The target is a bacterial DUF4280 domain-containing protein.

Target sequence: MPQKITEKAVLQCDKGTIETQLTVTSQNFFYIENKAIATERDKEPNINIQPLGLCKLKPFSGGYRPCMPAPLLWKQTAEKDELNGHKILLDTSFCPCATGGTIKVVDKGHKESHELE

Starting minibinder sequence: GEFLEALDEAEGGGSSSKRKRKMRKYMTEKLYKIYMQNYQMATKMYKMMRKQVKGKGEEPEEEVREMYREMMKQMEKKMDKMFEKMEKRIEKMQ

The predicted pose of the binder on its target:
């Protein structure tokens, strides 16, 4: 069953070299575990979606060039949820990048429950 | 304008002037945090590229330095633009 994702959700690009965390800026009044719930509007490069390391589609003589995220739009978002026109992102959502990769969620950013002692 | 639009809708209470001051403080702190994250990521990518080109000659090493300079330039340009959008949005708040 798809789960909502939050601030600090972990993102991965199939053409990237590292994972990065999502920053939520589309809203700040609905939370899970004190982390804002992500919406489809959280797709601004370098604001919501940080570079995923280097890009394997952009070689140069010495290796790979930096990821420059070019997110198009989030897909497989929640249809009926949510925030008055802001569709909620799920751990099954993905975002194609104009460079040619696909950004997906590999961790939803929150847990069912936990307390470390 | 998703970030700034959502913040307008989230904050309530108090007078318009107090809402504007509180919103400006929050948005400024948020944008500064995002700027620092961008700086840290650019530095991380620079180090990764330097490792890739170590010992491969001056041309690849110079290209990496140029890519870093360009990343820093674009980051500052984008953040200036975001602060400018923030101020215009706050001026429009009721």
């Amino acid at each position: 069953m798809p789960q909502k994702i939050t601030e600090k959700a972990v993102l991965q690009c199939d053409k990237g070299t590292i994972e990065t965390q999502l920053t939520v800026t589309s809203q700040n009044f609905f939370y899970i575990e004190n982390k804002a719930i992500a919406t489809e509007r959280d797709k601004e490069p370098n604001i919501n979606i940080q570079p995923l390391g280097l890009c394997k589609l952009k070689p140069f003589s010495g290796g790979y060039r930096p990821c420059m995220p070019a997110p198009l739009l989030w897909k497989q978002t929640a249809e009926k949820d949510e925030l008055n026109g802001h569709k909620i992102l799920l751990d099954t959502s993905f975002c194609p990048c104009a460079t040619g990769g696909t950004i997906k969620v590999v961790d939803k950013g929150h847990k069912e429950s936990h307390e470390l002692e | 304008g998703e970030f700034l639009e959502a913040l307008d809708e989230a904050e309530g209470g108090g007078s318009s002037s107090k809402r504007k001051r509180k919103m400006r403080k929050y948005m400024t702190e948020k944008l500064y945090k995002i700027y620092m994250q961008n700086y840290q990521m650019a530095t991380k990518m620079y180090k990764m590229m330097r490792k890739q080109v170590k010992g491969k000659g001056e041309e690849p090493e110079e290209e990496v330095r140029e890519m870093y300079r360009e990343m820093m330039k674009q980051m500052e340009k984008k953040m200036d633009k975001m602060f400018e959008k923030m101020e215009k949005r706050i001026e429009k708040m009721q």

Every structure and every verdict on binding here is computed, not measured.

Rate the binder mutations Met82 to Phe and Glu84 to Asp, made together in the starting design: helpful, harmful or neutral?

Prediction: Helpful. On helix 3, Met82 touches only target Ile47, whereas the phenyl ring reaches Thr25 as well. Position 84 has no steady target contact before or after. Wider coverage by the ring is the likelier cause, though neither mutation is tested alone. This variant becomes the current lead.

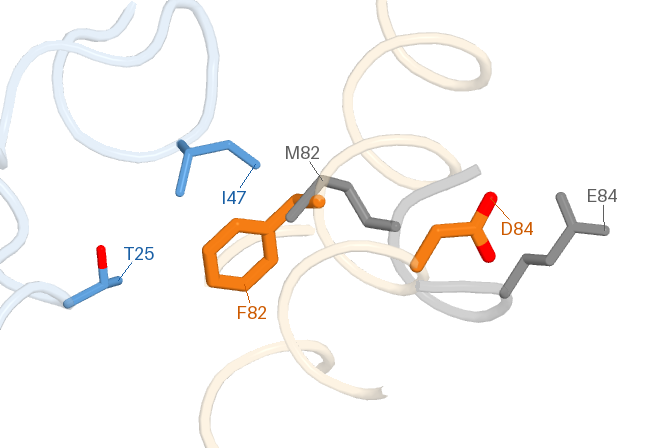
Met82 to Phe and Glu84 to Asp, with old side chains in gray, new ones in orange, and target Thr25 and Ile47 in blue. Only one of the repeated predictions is pictured each time, with dashes for its possible hydrogen bonds; the text follows the consensus of the predictions, so the two can differ.

Say we put Met67 to Tyr and Phe82 to Val into the current lead. Gain, loss or no real change in binding?

Prediction: Loss. Met67, on helix 3, lies against target Phe60, Arg65 and Pro66, and tyrosine keeps only Pro66. Val82 holds target Ile47 but gives up Thr25. A rigid ring may follow the loop less well than methionine, and valine may be too short, but their effects cannot be separated.

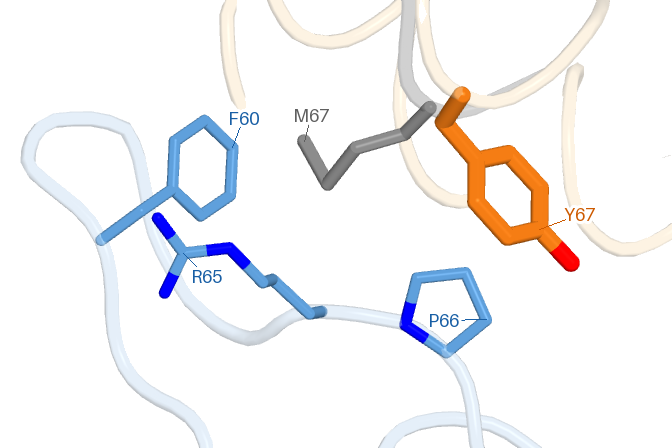
Met67 to Tyr, with target Phe60, Arg65 and Pro66.

Plainly put, does Lys78 to Asp help or harm the current lead's binding?

Prediction: It helps. Both side chains rest against target Pro45 and Asn46 from helix 3, but aspartate adds a hydrogen bond to Asn46. A short hydrogen-bond acceptor seems to suit this spot better than a long amine, although several other contacts also shift. The current lead now carries Asp78, Phe82 and Asp84.

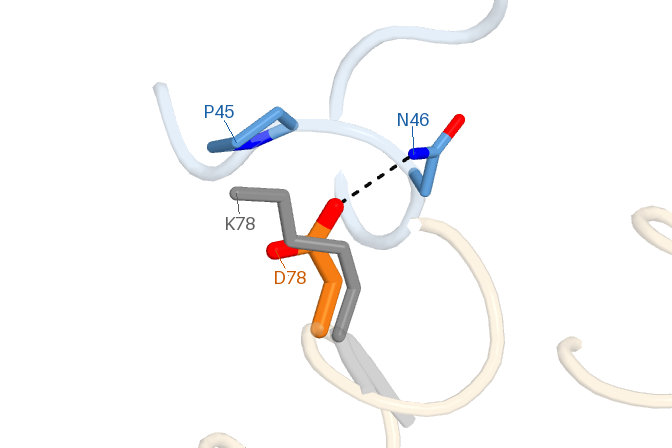
Lys78 to Asp, with target Pro45 and Asn46.

Is the current lead likely to gain or lose affinity with Glu9 to Lys?

Prediction: Likely neither; affinity probably holds. Position 9 is on helix 1 and has no lasting contact with the target in either form, which may be why reversing its charge matters so little. The mutation is not kept.

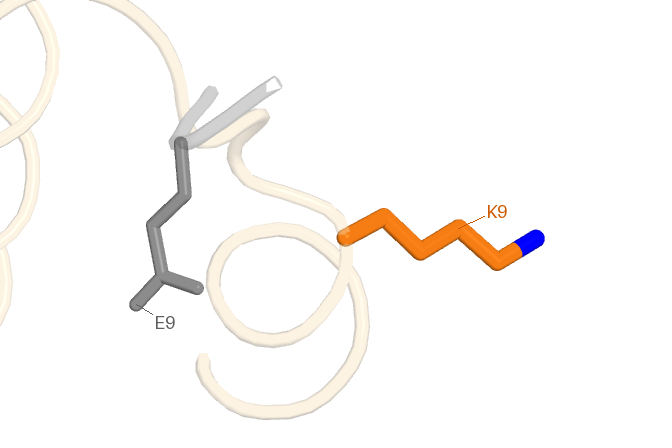
Glu9 to Lys, with the old binder laid onto the new pose and no target residue near enough to draw.

Is Met48 to Lys an upgrade over the current lead for binding?

Prediction: No, it is a large downgrade. Met48, on helix 2, nestles against target Ile18, Gly53 and Leu54, while lysine only grazes Ile18. Binder Gln37, Lys44 and Gln52 each lose a contact too. A charged tip is probably a poor match for this nonpolar patch.

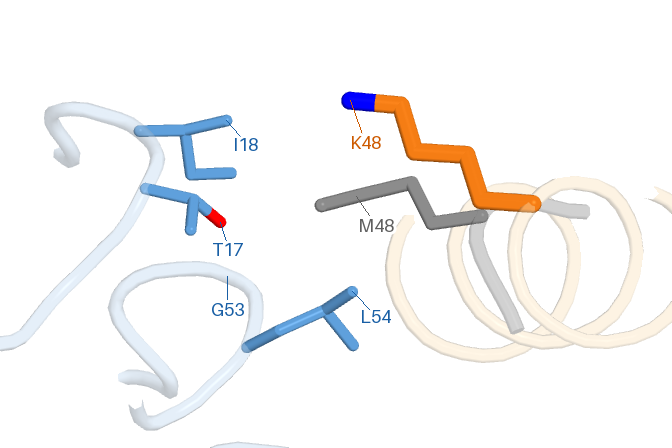
Met48 to Lys, with target Thr17, Ile18, Gly53 and Leu54.

Rate Gln37 to Met plus Met41 to Lys in the current lead: helpful, harmful or neutral?

Prediction: Neutral. Both sit on helix 2. Met37 cannot make the hydrogen bond that Gln37 forms with target Thr23. Met41 leans on target Gln50 and Pro51; lysine keeps Pro51 and hydrogen-bonds to Thr20 and the backbone of Glu19 and Pro51. Gains and losses may cancel, and neither mutation is carried forward.

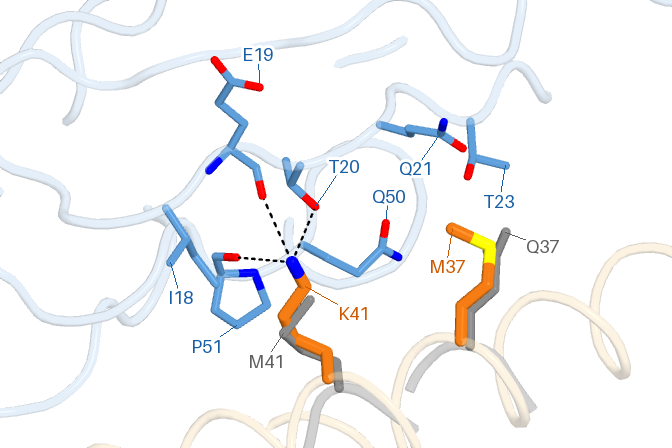
Gln37 to Met and Met41 to Lys, with target Ile18, Glu19, Thr20, Gln21, Thr23, Gln50 and Pro51.

Say the current lead receives Met41 to Lys and Arg89 to Glu. Gain, loss or no real change?

Prediction: A large loss. Lys41 bonds to target Thr20 and touches Pro51, but lacks the backbone hydrogen bonds of the previous variant. On helix 3, Arg89 only brushes target Thr25 and Ser26, whereas Glu89 forms a salt bridge with target Arg41. Binder Gln52 and Asp78 lose their packing against target Tyr64 and Pro45, respectively. These changes do not readily explain so large a drop, but they show that a new salt bridge is no guarantee of improvement.

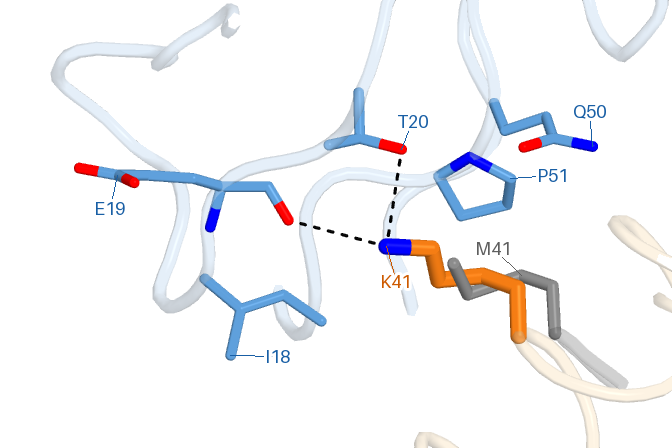
Met41 to Lys, with target Ile18, Glu19, Thr20, Gln50 and Pro51.

Does changing the binder's Arg65 to Lys help or harm binding?

Prediction: Neither, really. This helix 3 position keeps its positive charge, and neither side chain settles against the target. The current lead stands.

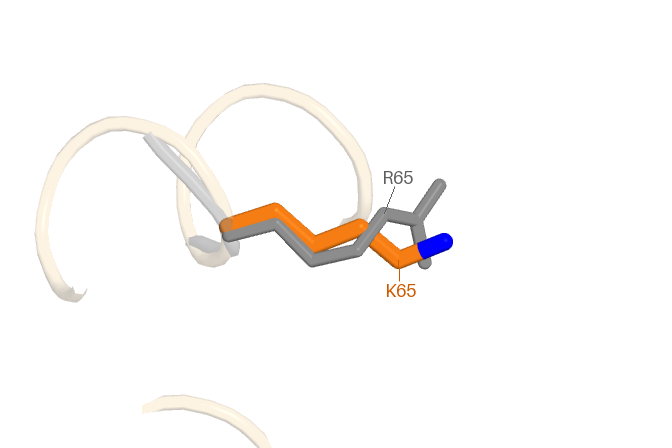
Binder Arg65 to Lys, with no target residue close enough to draw.

Is the binder likely to gain or lose affinity with Pro60 to Leu?

Prediction: Likely neither. On helix 3, proline skims target Phe60 and Ser61, while leucine makes fuller contact with both and with Gly62. Extra packing on this part of the loop apparently adds little, and the current lead keeps its proline.

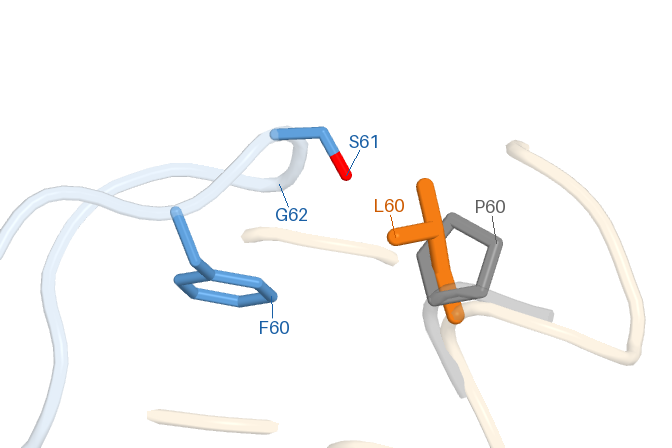
Binder Pro60 to Leu, with target Phe60, Ser61 and Gly62.

Is Asn38 to Ser with Lys44 to Ser an upgrade over the current lead?

Prediction: No, it is a steep downgrade. On helix 2, Asn38 hydrogen-bonds to the backbone of target Asn46, and Lys44 lies against target Ile18. Serine may be too short for either role. The variant cannot be placed reliably on the target, however, so its contacts are unknown and neither mutation can be singled out.

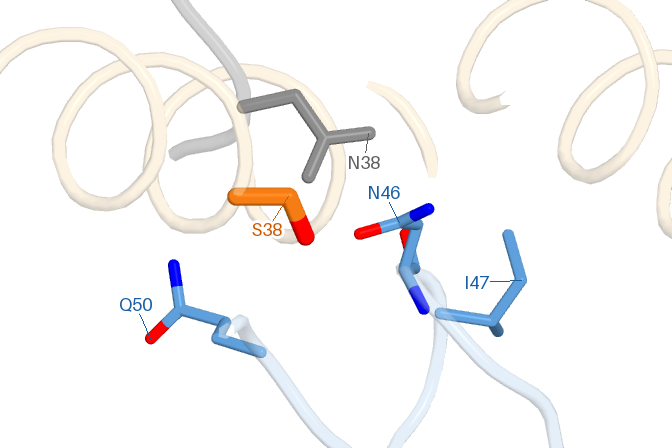
Asn38 to Ser, laid onto the earlier design's pose, with target Asn46, Ile47 and Gln50.

Rate Met75 to Lys in the binder: helpful, harmful or neutral?

Prediction: Neutral. Met75, on helix 3, touches target Asn46 and Pro51. Lysine gives up Pro51 but hydrogen-bonds to Asn46 and Gln50, while binder Lys85 loses its salt bridge to target Glu44. The two target amides offer partners for a charged tip, which may explain why lysine is tolerated here and not at binder position 48. Met75 stays.

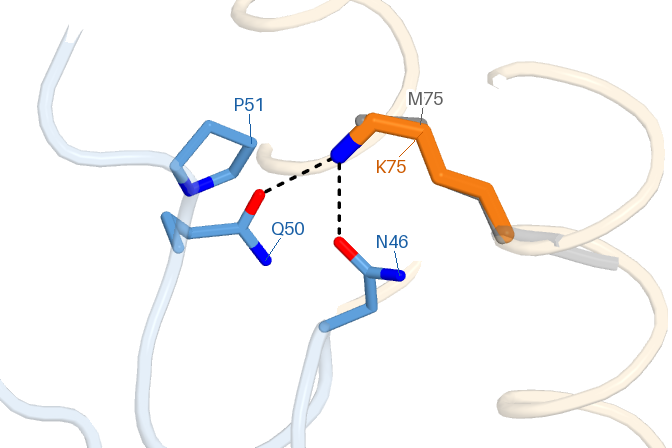
Met75 to Lys, with target Asn46, Gln50 and Pro51.

Say we introduce Ala42 to Ile and Met75 to Ile into the binder. Gain, loss or no real change?

Prediction: No real change. Position 42, on helix 2, has no steady target contact either way. Ile75 keeps target Asn46 and loses Pro51, while binder Met71 picks up target Pro66. The contact between position 75 and Pro51 again looks dispensable, and the current lead is unchanged.

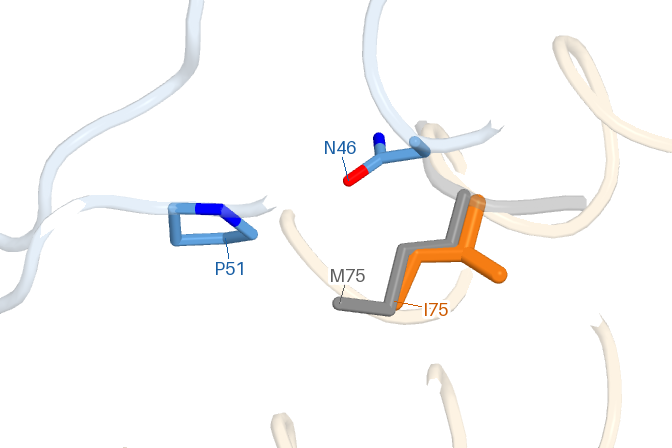
Met75 to Ile, with target Asn46 and Pro51.

In plain terms, does Asp78 to Asn help or harm the binder?

Prediction: Neither, really. Asparagine preserves both the packing against target Pro45 and Asn46 and the hydrogen bond to Asn46. This suggests that the earlier gain comes from a short, hydrogen-bonding side chain, or from removing lysine, and does not need a negative charge. Asp78 is retained.

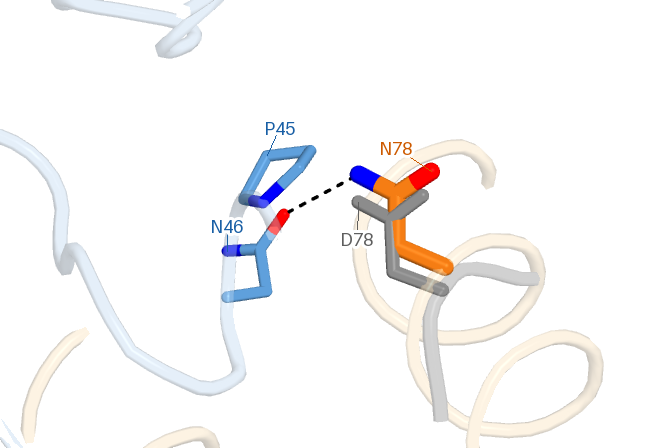
Asp78 to Asn, with target Pro45 and Asn46.

Is the binder variant Lys44 to Ile likely to gain or lose affinity?

Prediction: Likely to lose a great deal. Lys44 rests against target Ile18, so a nonpolar replacement might seem suitable, yet this variant has no dependable bound arrangement from which to read contacts. Lysine's reach, flexibility or charge may matter. That would also fit the poor result for the variant containing Ser44.

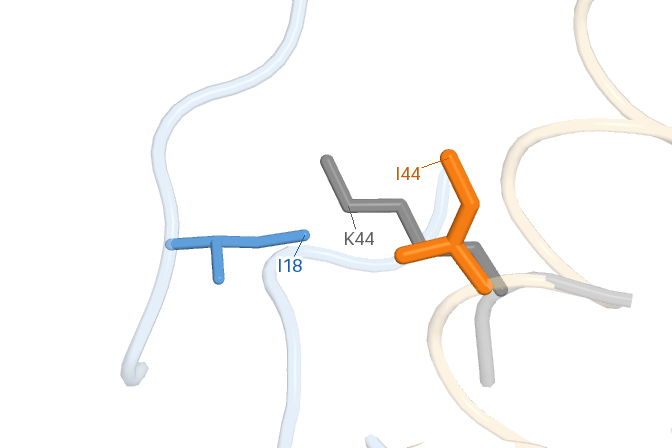
Lys44 to Ile, laid onto the earlier design's pose, with target Ile18.

Is Gln52 to Val an upgrade over the current lead?

Prediction: No, it is a major downgrade. From helix 2, Gln52 touches target Leu54, Gly63 and Tyr64 and hydrogen-bonds to the Tyr64 backbone. Valine holds none of these, and the binder sits differently on the target. Glutamine's length and amide probably help anchor this loop, and valine offers neither.

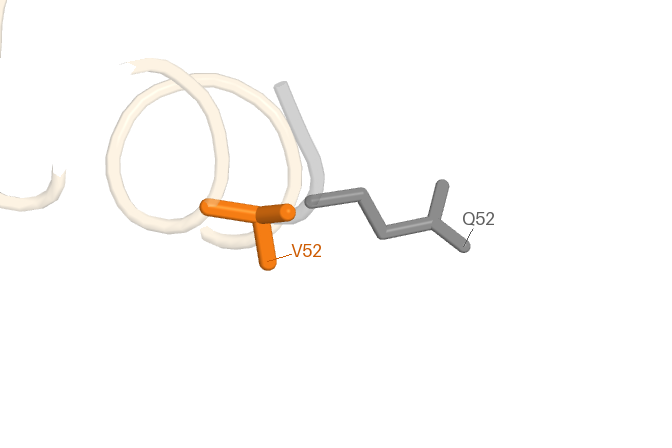
Gln52 to Val, with the old binder laid onto the new pose and no target residue near enough to draw.

Rate Glu63 to Gln in the binder: helpful, harmful or neutral?

Prediction: Very harmful. Glu63, on helix 3, lies against target Phe60 and hydrogen-bonds to Ser61. Glutamine makes no steady contact, and the binder adopts a different pose. Since the two side chains are nearly the same size, the carboxylate seems important, perhaps as the stronger hydrogen-bond acceptor.

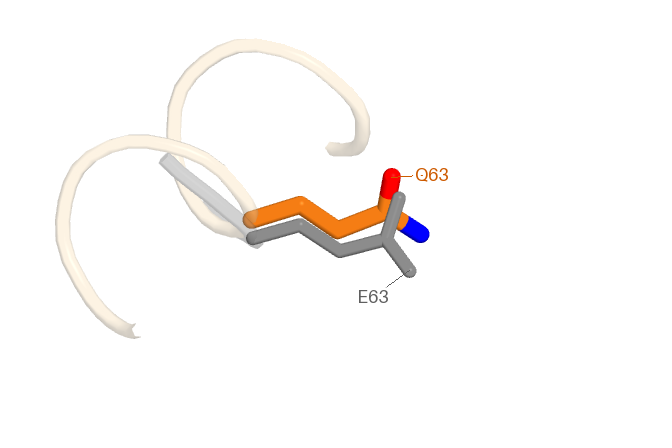
Glu63 to Gln, with the old binder laid onto the new pose and no target residue near enough to draw.

Say the binder takes Met41 to Lys together with Pro60 to Leu. Gain, loss or no real change?

Prediction: No real change. Lys41 trades packing against target Gln50 for hydrogen bonds to Thr20 and the backbone of Glu19 and Pro51, and Leu60 again covers target Phe60, Ser61 and Gly62. Because Leu60 is neutral alone, Lys41 appears roughly neutral too, its bonds perhaps just repaying the cost of shedding water. This casts suspicion on Arg89 to Glu, or its pairing with Lys41, in the earlier large loss. The current lead stands.

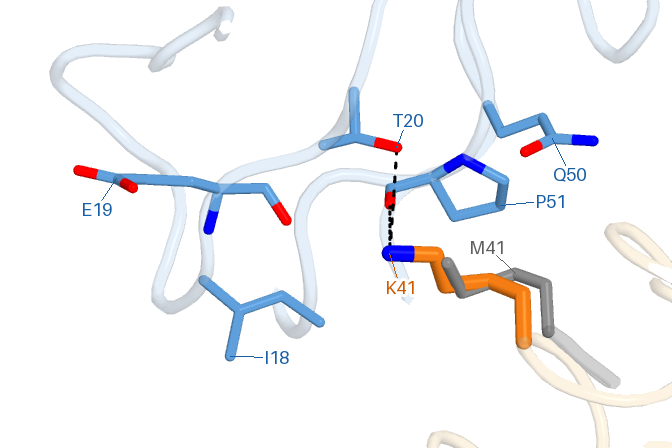
Met41 to Lys, with target Ile18, Glu19, Thr20, Gln50 and Pro51.

Does Ser16 to Gly combined with Pro60 to Leu help or harm the binder?

Prediction: Neither, really. Position 16, on helix 2, forms no stable target contact as serine or glycine. Leu60 once more fills out the contact with target Phe60, Ser61 and Gly62 without a computed benefit, and neither mutation is kept.

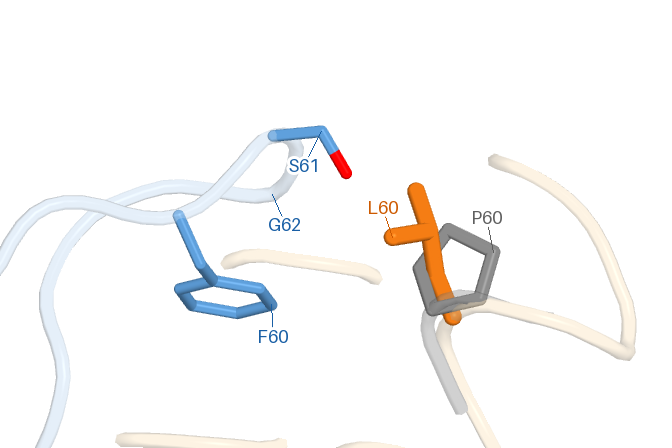
Binder Pro60 to Leu, with target Phe60, Ser61 and Gly62.

The best design overall carries Lys78 to Asp, Met82 to Phe and Glu84 to Asp. It is predicted to be far better than the starting design, and its interface is modelled with confidence.

Final sequence: GEFLEALDEAEGGGSSSKRKRKMRKYMTEKLYKIYMQNYQMATKMYKMMRKQVKGKGEEPEEEVREMYREMMKQMEKDMDKFFDKMEKRIEKMQ

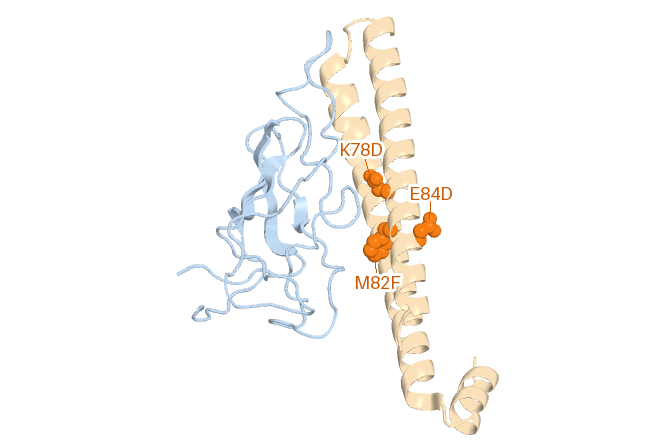
The whole final complex, with the target in pale blue, the binder in pale orange and side chains that differ from the start as orange spheres.

The predictions favor a binder that lays helices 2 and 3 across a target surface made mostly of loops. Four binder positions are each sensitive to a single mutation. They favor nonpolar Met48 against target Ile18, Gly53 and Leu54, long Lys44 beside Ile18, the Gln52 amide at the Tyr64 backbone, and the Glu63 carboxylate at Ser61. The improved designs add a short hydrogen-bonding residue at binder position 78, where Asp and Asn both engage target Asn46, and an aromatic ring at 82 spanning target Thr25 and Ile47. The case for Phe82, like that for keeping binder Asn38, Met67 and Arg89, rests on paired mutations.

The predictions argue against lysine at binder position 48, short branched side chains at 44 or 52, and removing the charge at 63. Binder positions 41, 60 and 75 can tolerate the replacements tried, but their new contacts bring no predicted gain in affinity, and neither do the changes at 9, 16, 42 and 65, which have no steady hold on the target.